# Mutating an antibody Fv against a head-tail adaptor protein

The target was the head-tail adaptor protein of Robiginitomaculum sp.

Target sequence: MIRLREMSERIVVQTPITTADAAGGQGIVWQNLASLWAEVRPASATEGNRIGGTTTRRFLKIFIRERSDIALPIQVIWVGKTLRVLALRANGPGHTELECEEILQ

Starting heavy chain (HC) and light chain (LC), each numbered sequentially: VH: QVHLQQSGAELMKPGASVKISCKATGYDIISKRTEWVKQRPGHGLEWLGEIYPLFGLIHYNEKFKGKATFTTDTSSNTAYMQLSSLTSEDSAVYYCSRGNGYYGLWYWGQGTSVTVSS VL: DIVMTQATPSIPVTPGESVSISCRSNKSLAFDEDDSVLYWFLQRPGQSPRLLIFRASKRASGVPDRFSGSGSGTAFTLRISRVEAADVGIYFCLQALQRPETFGAGTKLELK

A model of the two together, with the target as the first chain:
């Protein structure tokens, strides 16, 4: 169960907006949808730190209060990091889990 | 019960370095943010920055970047702040706090007085 | 940096009076529609600061209900009903919307 004391983090949820150019091409700009209180957890020690082999990918679980305006595709800004949201899951009454992957350079 | 115990008062000479400890009991210091605050008479309270060991996150107030360095030792459940190249401007009481963005600075250490003699 | 202003450095009070302490920011502290990232602390002489109010209006655990916080955006008030001798000290506001977190200069509450 998530408690108010565990909602320690602030995140910004962003939704993509397509833009058109004069040649009919399209770009994507991420627009702020909402600023939310959240709980952030590592997904697991293996997923949160290192994955065997040559590539390290960091996965995070983010918990928010349930909202009707949150649907994929979205991304999250947390402490200046951009997180790709892979899935939304119900998490008990009134909460949503965002399964996130940190976008690294 | 959550408690933060800081190291004792320090009398220092200019140019030296000092390391202040903040021992946490009642929780694992790796899993929470530790924030550092400076208090000087006439300058109020100044936020020095924070460390969040679980995620490897450190954020310094730009005013104190290079002056203060934050570390943790998980085996002793202790956070540290080192102050380098001490001057009289560094004479202050320094606090550690367990930070929580939603609830704020709920738990505070007792403070560590640093006096830099001229 | 967000500048926090407590315009009144000291307020003399008689026990039993009610008092209000003001805090203003030069930038909105609104996080969402009903949330301001603003905190109030009391520092009694010789002690560490103690949290009184979080997110502008919510009392911390163990804080008497005679303390109340109000305000939003850029202007905030801490109200103390029926001031007691134990309420003497310096009251600070803090914004934590934006790093660096910044404090007001403080308002000292003293008995007349």
């Amino acid at each position: 169960m998530i408690r108010l004391r565990e909602m320690s983090e602030r995140i910004v949820v962003q939704t993509p907006i397509t833009t058109a150019d004069a040649a009919g091409g399209q770009g994507i700009v991420w627009q702020n949808l909402a600023s939310l209180w959240a709980e952030v957890r590592p997904a697991s020690a293996t997923e949160g730190n290192r994955i065997g082999g040559t590539t390290t990918r960091r996965f995070l679980k983010i918990f928010i209060r349930e909202r009707s305006d949150i649907a994929l595709p979205i991304q999250v800004i947390w402490v200046g990091k951009t997180l790709r949201v892979l899935a939304l899951r119900a998490n008990g009454p009134g909460h949503t889990e965002l399964e996130c992957e940190e976008i690294l350079q | 019960q959550v408690h933060l115990q800081q190291s004792g008062a320090e009398l220092m000479k200019p140019g030296a370095s000092v390391k202040i400890s903040c021992k946490a009991t009642g929780y694992d210091i790796i899993s929470k943010r530790t924030e550092w605050v400076k208090q000087r008479p006439g300058h109020g309270l100044e936020w020095l920055g924070e460390i969040y060991p679980l995620f490897g996150l450190i954020h310094y107030n730009e005013k104190f970047k290079g002056k203060a360095t934050f570390t943790t030792d998980t085996s002793s459940n202790t956070a540290y702040m080192q102050l380098s190249s001490l001057t009289s401007e560094d004479s202050a009481v320094y606090y550690c706090s367990r930070g929580n963005g939603y609830y704020g600075l709920w738990y505070w250490g007792q403070g560590t007085s640093v006096t830099v003699s001229s | 940096d967000i500048v926090m202003t407590q315009a009144t450095p000291s307020i003399p009070v008689t026990p039993g009076e009610s008092v209000s302490i003001s805090c203003r920011s030069n930038k909105s502290l609104a996080f969402d529609e009903d949330d301001s990232v603003l905190y109030w602390f009391l520092q009694r002489p010789g002690q560490s600061p103690r949290l009184l109010i979080f997110r502008a209006s919510k009392r911390a655990s163990g804080v008497p209900d005679r303390f109340s916080g109000s305000g939003s955006g850029t202007a905030f008030t801490l109200r103390i009903s029926r001031v007691e001798a134990a309420d003497v000290g310096i009251y600070f506001c803090l914004q934590a919307l934006q790093r660096p977190e910044t404090f007001g200069a403080g308002t000292k509450l003293e008995l007349k």

All structures and effects on binding were computed, and none was measured.

## Step 1. HC R33H and LC L97V

Checked in silico, HC R33H with LC L97V looked like a downgrade. HC R33 had formed a salt bridge with target E9, whereas histidine offered only hydrogen bonds to S8 and E9. LC V97 kept the backbone hydrogen bond to target R10, so the lost charge pair was the likelier cause. The pose also shifted, breaking contacts with target S8 and W37.

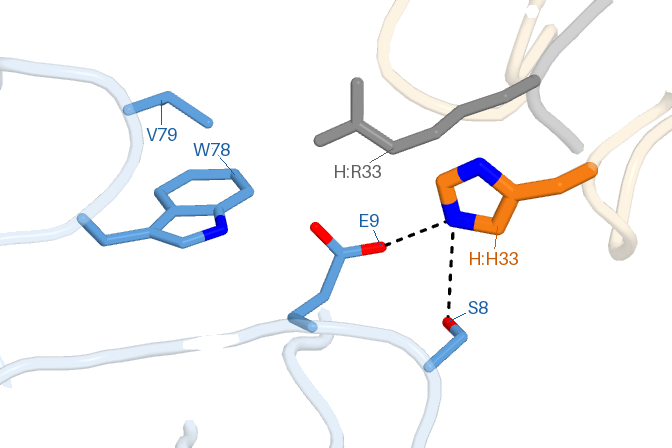
HC R33H near target S8 and E9, with the old side chain gray, the new one orange and target residues blue. Only one of the repeated predictions is pictured each time, with dashes for its possible hydrogen bonds; only those that persist from model to model count as bonds in the text.

## Step 2. HC R33L and Y103R

When HC R33L and Y103R were introduced into the incumbent, still the starting design, predicted binding was greatly weakened. No reliable pose emerged. Leucine could not pair with target E9, and the tyrosine that had rested on target L4 and R5 was gone.

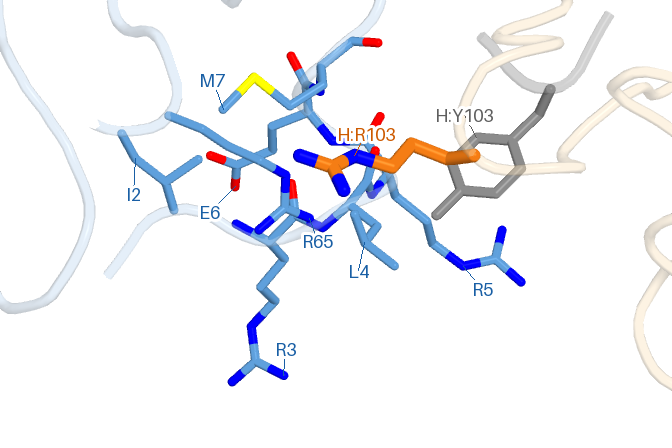
HC Y103R, overlaid on the earlier pose, near target L4, R5 and E6.

## Step 3. HC G101Y and Y103R

As a result of HC G101Y and Y103R, predicted affinity increased. HC G101 had made a backbone hydrogen bond with target S8; tyrosine instead lay against W37, a large ring well suited to aromatic packing. HC R103 kept the hydrogen bond to the backbone of target R5, and HC R98 gained a salt bridge with E6. This design became the incumbent. Its tolerance of Y103R suggested that R33L had been the problem in step 2.

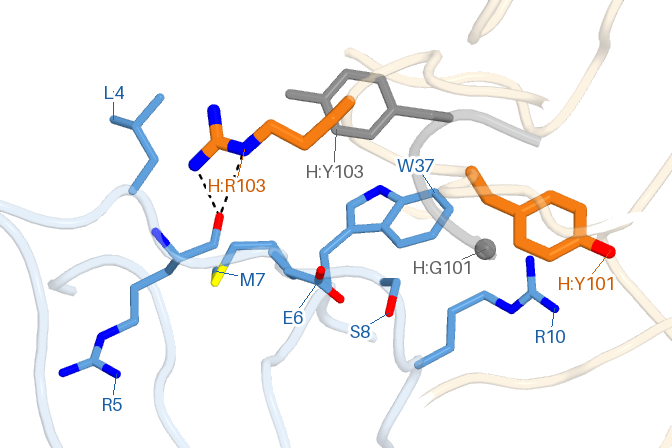
HC G101Y and Y103R near target R5, S8 and W37, with the old binder overlaid on the new pose.

## Step 4. HC N100D and Y102R, LC V37L and R99N

The thing to know about HC N100D and Y102R with LC V37L and R99N is that they strengthened the modelled interaction. HC Y102 had packed against target M7 and W37. Arginine, long and rich in hydrogen-bond donors, still met W37 but also bonded to the backbone of E6 and M7. The longer LC L37 reached target R10 as well as W37.

HC D100 traded a hydrogen bond to the backbone of target E6 for one to S8, despite lying near the negative charge of E6. LC position 99 made no lasting contact before or after, and HC R98 lost its salt bridge. No mutation could be credited alone, and all four passed into the new incumbent.

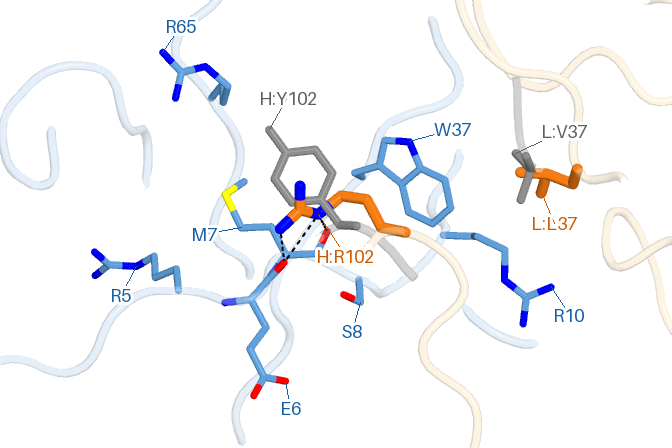
HC Y102R and LC V37L near target E6, M7, R10 and W37.

## Step 5. HC K32H, R102F and R103T, LC F31M

Under HC K32H, R102F and R103T with LC F31M, predicted binding was severely impaired. In the incumbent, HC K32 and R103 both formed salt bridges with target E6, and LC F31 covered R10 and S35 to W37. With those side chains and HC R102 replaced, the antibody settled elsewhere, near target F59, probably for want of its anchors.

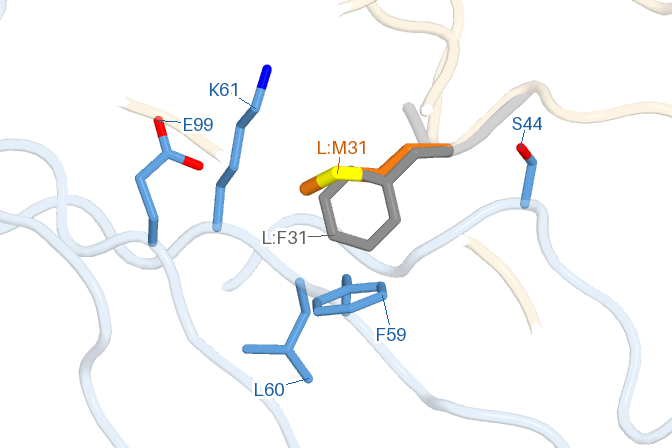
LC F31M near target S44, F59 and K61, with the old binder overlaid on the new pose.

## Step 6. HC K32H, Y52N and Y101D, LC D32S

Against the target, HC K32H, Y52N and Y101D with LC D32S made for a much worse predicted binder, with no dependable pose. HC Y52 and LC D32 had only grazed the target. Losing the salt bridge from HC K32 to target E6, and the ring of HC Y101 against R10 and W37, probably mattered more.

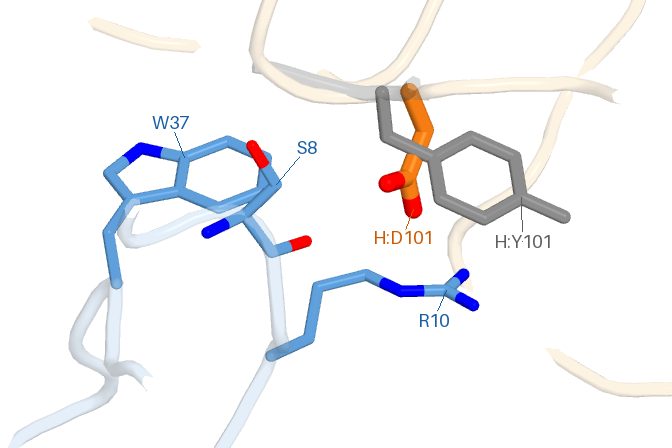
HC Y101D, overlaid on the earlier pose, near target R10 and W37.

## Step 7. HC L57F and Y101E, LC D32E and D35E

In silico, HC L57F and Y101E with LC D32E and D35E looked like a step down. HC F57 touched the same target residues as leucine, LC E35 kept the hydrogen bond to target W37, and LC E32 added contacts with L36 and W37. HC E101 gained a salt bridge with target R10 but gave up packing on W37, plausibly a poor exchange.

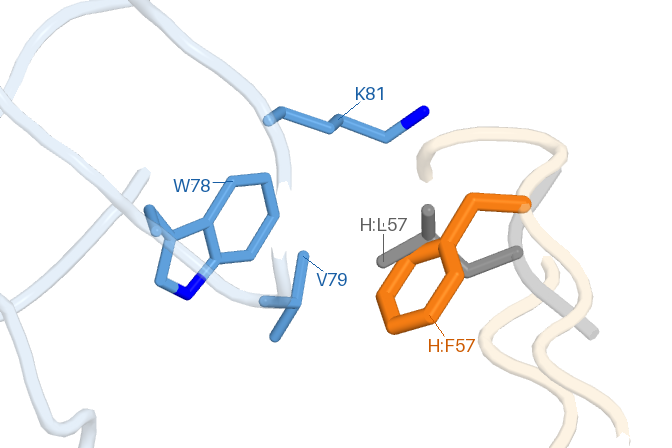
HC L57F near target W78, V79 and K81.

## Step 8. HC F55M and L57I

When HC F55M and L57I entered the incumbent, predicted binding was essentially unchanged. Methionine retained target R41, P42 and W78, lost V40 and L60, and added a backbone hydrogen bond to R58. Isoleucine kept target W78 and V79 but not K81. This largely hydrophobic patch seemed to accept different nonpolar shapes. The incumbent stayed.

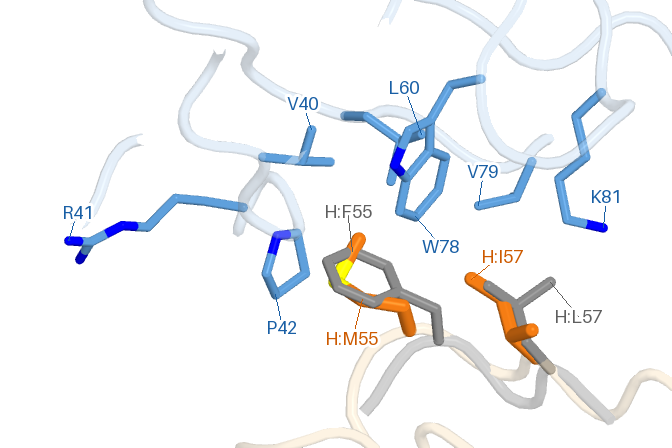
HC F55M and L57I near target P42, W78 and V79.

## Step 9. HC Y101E and LC D32R

With HC Y101E and LC D32R, predicted affinity fell sharply, and no convincing pose remained. The ring against target W37 was again removed, while a bulky positive residue replaced an aspartate that had brushed S35 and W37. The fall exceeded that of step 7, implicating LC D32R, although the other mutations there might have cushioned Y101E.

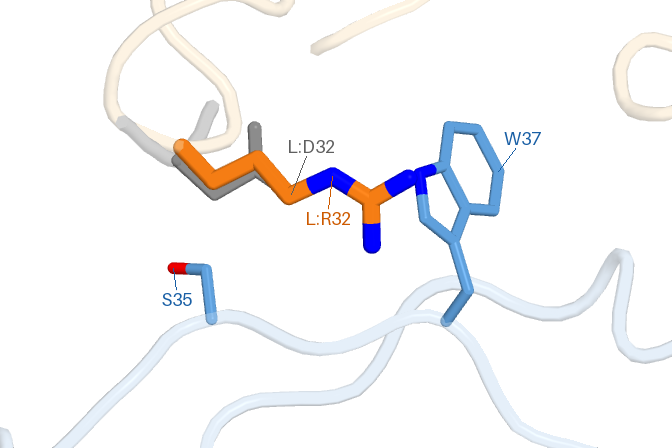
LC D32R, overlaid on the earlier pose, near target S35 and W37.

## Step 10. HC R33E, Y101F and R102L, LC K58H

Together, HC R33E, Y101F and R102L with LC K58H greatly weakened the modelled interaction, leaving the pose unresolved. Glutamate at HC 33 would be expected to repel target E9, and a leucine side chain at HC 102 could not hydrogen-bond to the target backbone. HC Y101F kept its ring and LC K58 had no persistent contact, making these less likely causes.

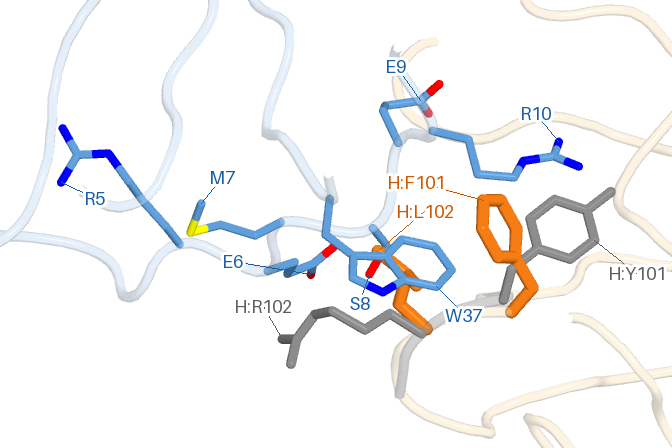
HC R102L and Y101F, overlaid on the earlier pose, near target M7, R10 and W37.

## Step 11. HC R33T and R103G, LC L37V and R55Y

Predicted binding under HC R33T and R103G with LC L37V and R55Y was badly impaired, and the antibody could not be placed reliably. The HC mutations removed salt bridges to target E9 and E6, while the LC mutations altered two side chains lying against W37. Their effects could not be separated.

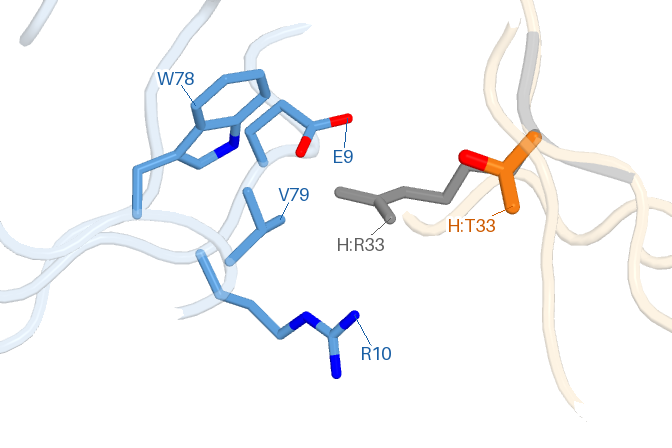
HC R33T, overlaid on the earlier pose, near target E9 and R10.

## Step 12. HC L57S and R102Y

HC L57S and R102Y made for a far poorer predicted binder. The small, polar serine lost target W78 and scarcely reached V79 and K81. Tyrosine packed against target M7, S8 and W37 but lacked arginine's hydrogen bonds to the backbone. New packing between HC Y52 and target W78 evidently did not compensate.

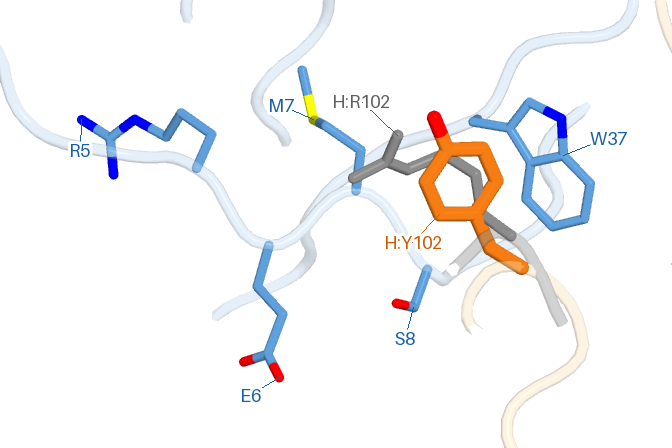
HC R102Y near target E6, M7, S8 and W37.

## Step 13. HC L54W and R102H, LC F31E and D32H

Checked in silico, HC L54W and R102H with LC F31E and D32H looked like a major downgrade. HC W54 still met only target P42, and LC H32 remained peripheral. HC H102 bonded to the backbone of target M7 but not E6. LC E31 formed a salt bridge with target R10 while losing L36 and W37, and two other contacts with R10 disappeared. As in step 7, a charge pair seemed a poor substitute for a ring.

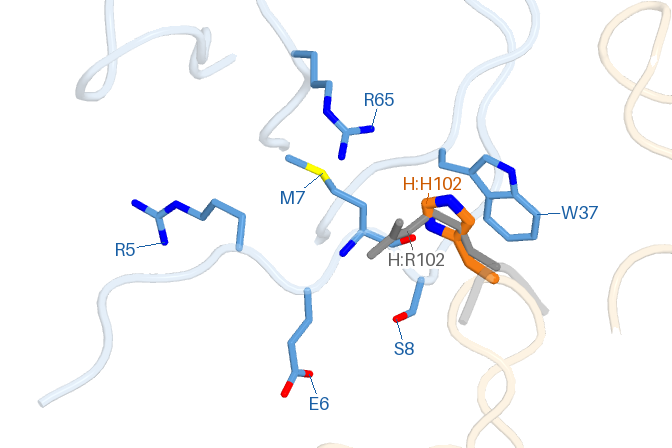
HC R102H near target E6, M7 and W37.

## Step 14. HC F55L and LC D32G

When HC F55L and LC D32G were introduced, predicted binding stayed about the same. Leucine kept target V40, R41 and W78, lost P42 and L60, and gained a backbone hydrogen bond to R58. LC G32 made a backbone hydrogen bond to target S35 as LC F31 lost its own. Neither original side chain appeared essential, but the incumbent was retained.

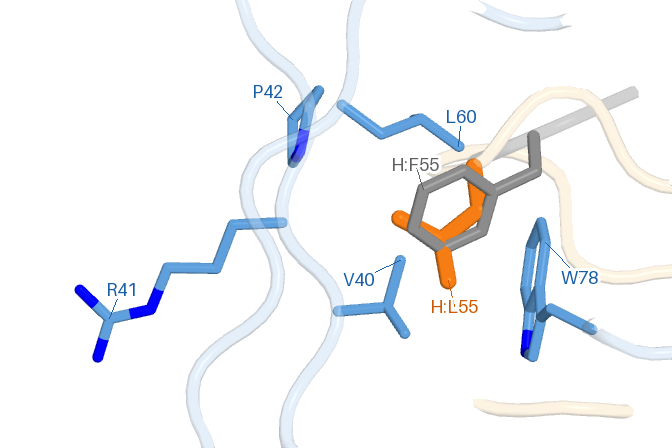
HC F55L near target V40, R41 and W78.

## Step 15. HC L54F and LC Y39F

As a result of HC L54F and LC Y39F, predicted affinity decreased. HC F54 sat against target P42 as leucine had, and LC position 39, without its hydroxyl, lost a marginal touch on W37. These small differences did not explain the decline.

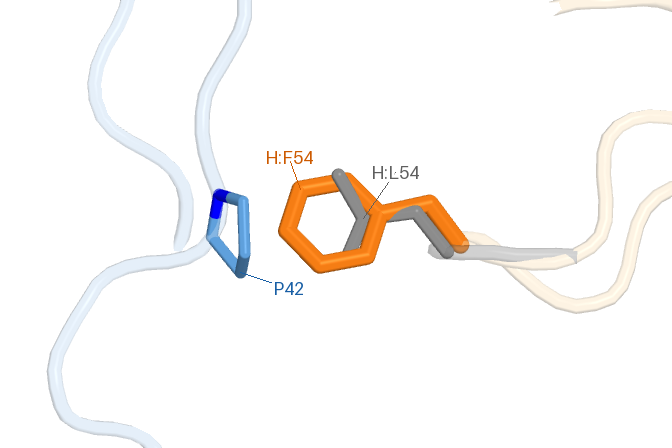
HC L54F near target P42.

## Step 16. HC L54F and R102Y

The pairing of HC L54F with R102Y greatly weakened the modelled interaction. HC F54 again contacted only target P42. HC Y102 packed against target M7 and W37 and hydrogen-bonded to R65, but the bonds to the E6 and M7 backbone were gone. Read alongside step 12, this pointed to losing the arginine as the main cost.

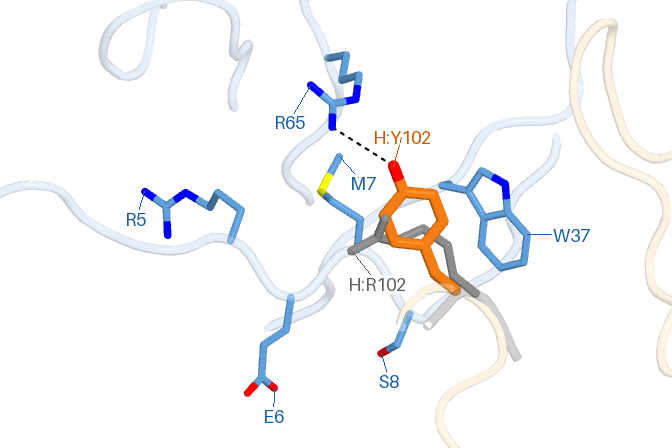
HC R102Y near target M7, W37 and R65.

## Step 17. HC R33Y, L54M and R102K, LC F31H

Under HC R33Y, L54M and R102K with LC F31H, predicted binding was severely impaired, with no credible pose. The salt bridge to target E9 was removed, and side chains against P42 and W37 changed. Lysine preserved the charge at HC 102, but with three other mutations present, its adequacy could not be judged.

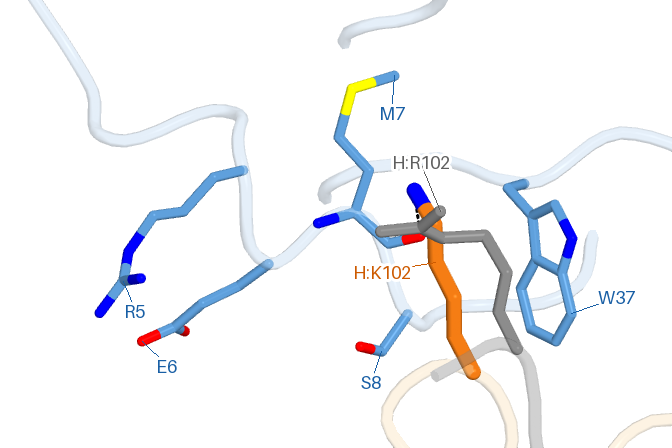
HC R102K, overlaid on the earlier pose, near target E6, M7 and W37.

## What the predictions favored

The best design came from step 4 and carried HC N100D, G101Y, Y102R and Y103R with LC V37L and R99N. It was predicted to bind far better than the starting design, with moderate confidence in its interface.

Final sequences: VH: QVHLQQSGAELMKPGASVKISCKATGYDIISKRTEWVKQRPGHGLEWLGEIYPLFGLIHYNEKFKGKATFTTDTSSNTAYMQLSSLTSEDSAVYYCSRGDYRRGLWYWGQGTSVTVSS VL: DIVMTQATPSIPVTPGESVSISCRSNKSLAFDEDDSLLYWFLQRPGQSPRLLIFRASKRASGVPDRFSGSGSGTAFTLRISRVEAADVGIYFCLQALQNPETFGAGTKLELK

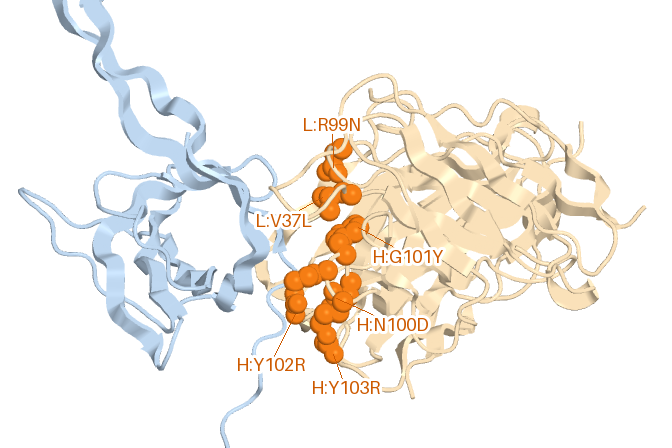
The final complex, with the target pale blue, the binder pale orange and side chains differing from the start as orange spheres.

The predictions favored surrounding target W37 and R10 with rings at HC 101 and LC 31, supported by leucine at LC 37. They favored positive side chains facing the acidic residues: HC R33 for target E9, and HC K32 and R103 for E6. At HC 102 they favored arginine, which combined packing with hydrogen bonds to the target backbone. The patch around target P42, W78 and V79 suited nonpolar residues at HC 55 and 57, with some freedom of shape.

Although no mutation was tested alone, the predictions argued against replacing HC R33 or R102, exchanging the rings beside target W37 for acidic residues, placing serine at HC 57, or putting an aromatic residue at HC 54.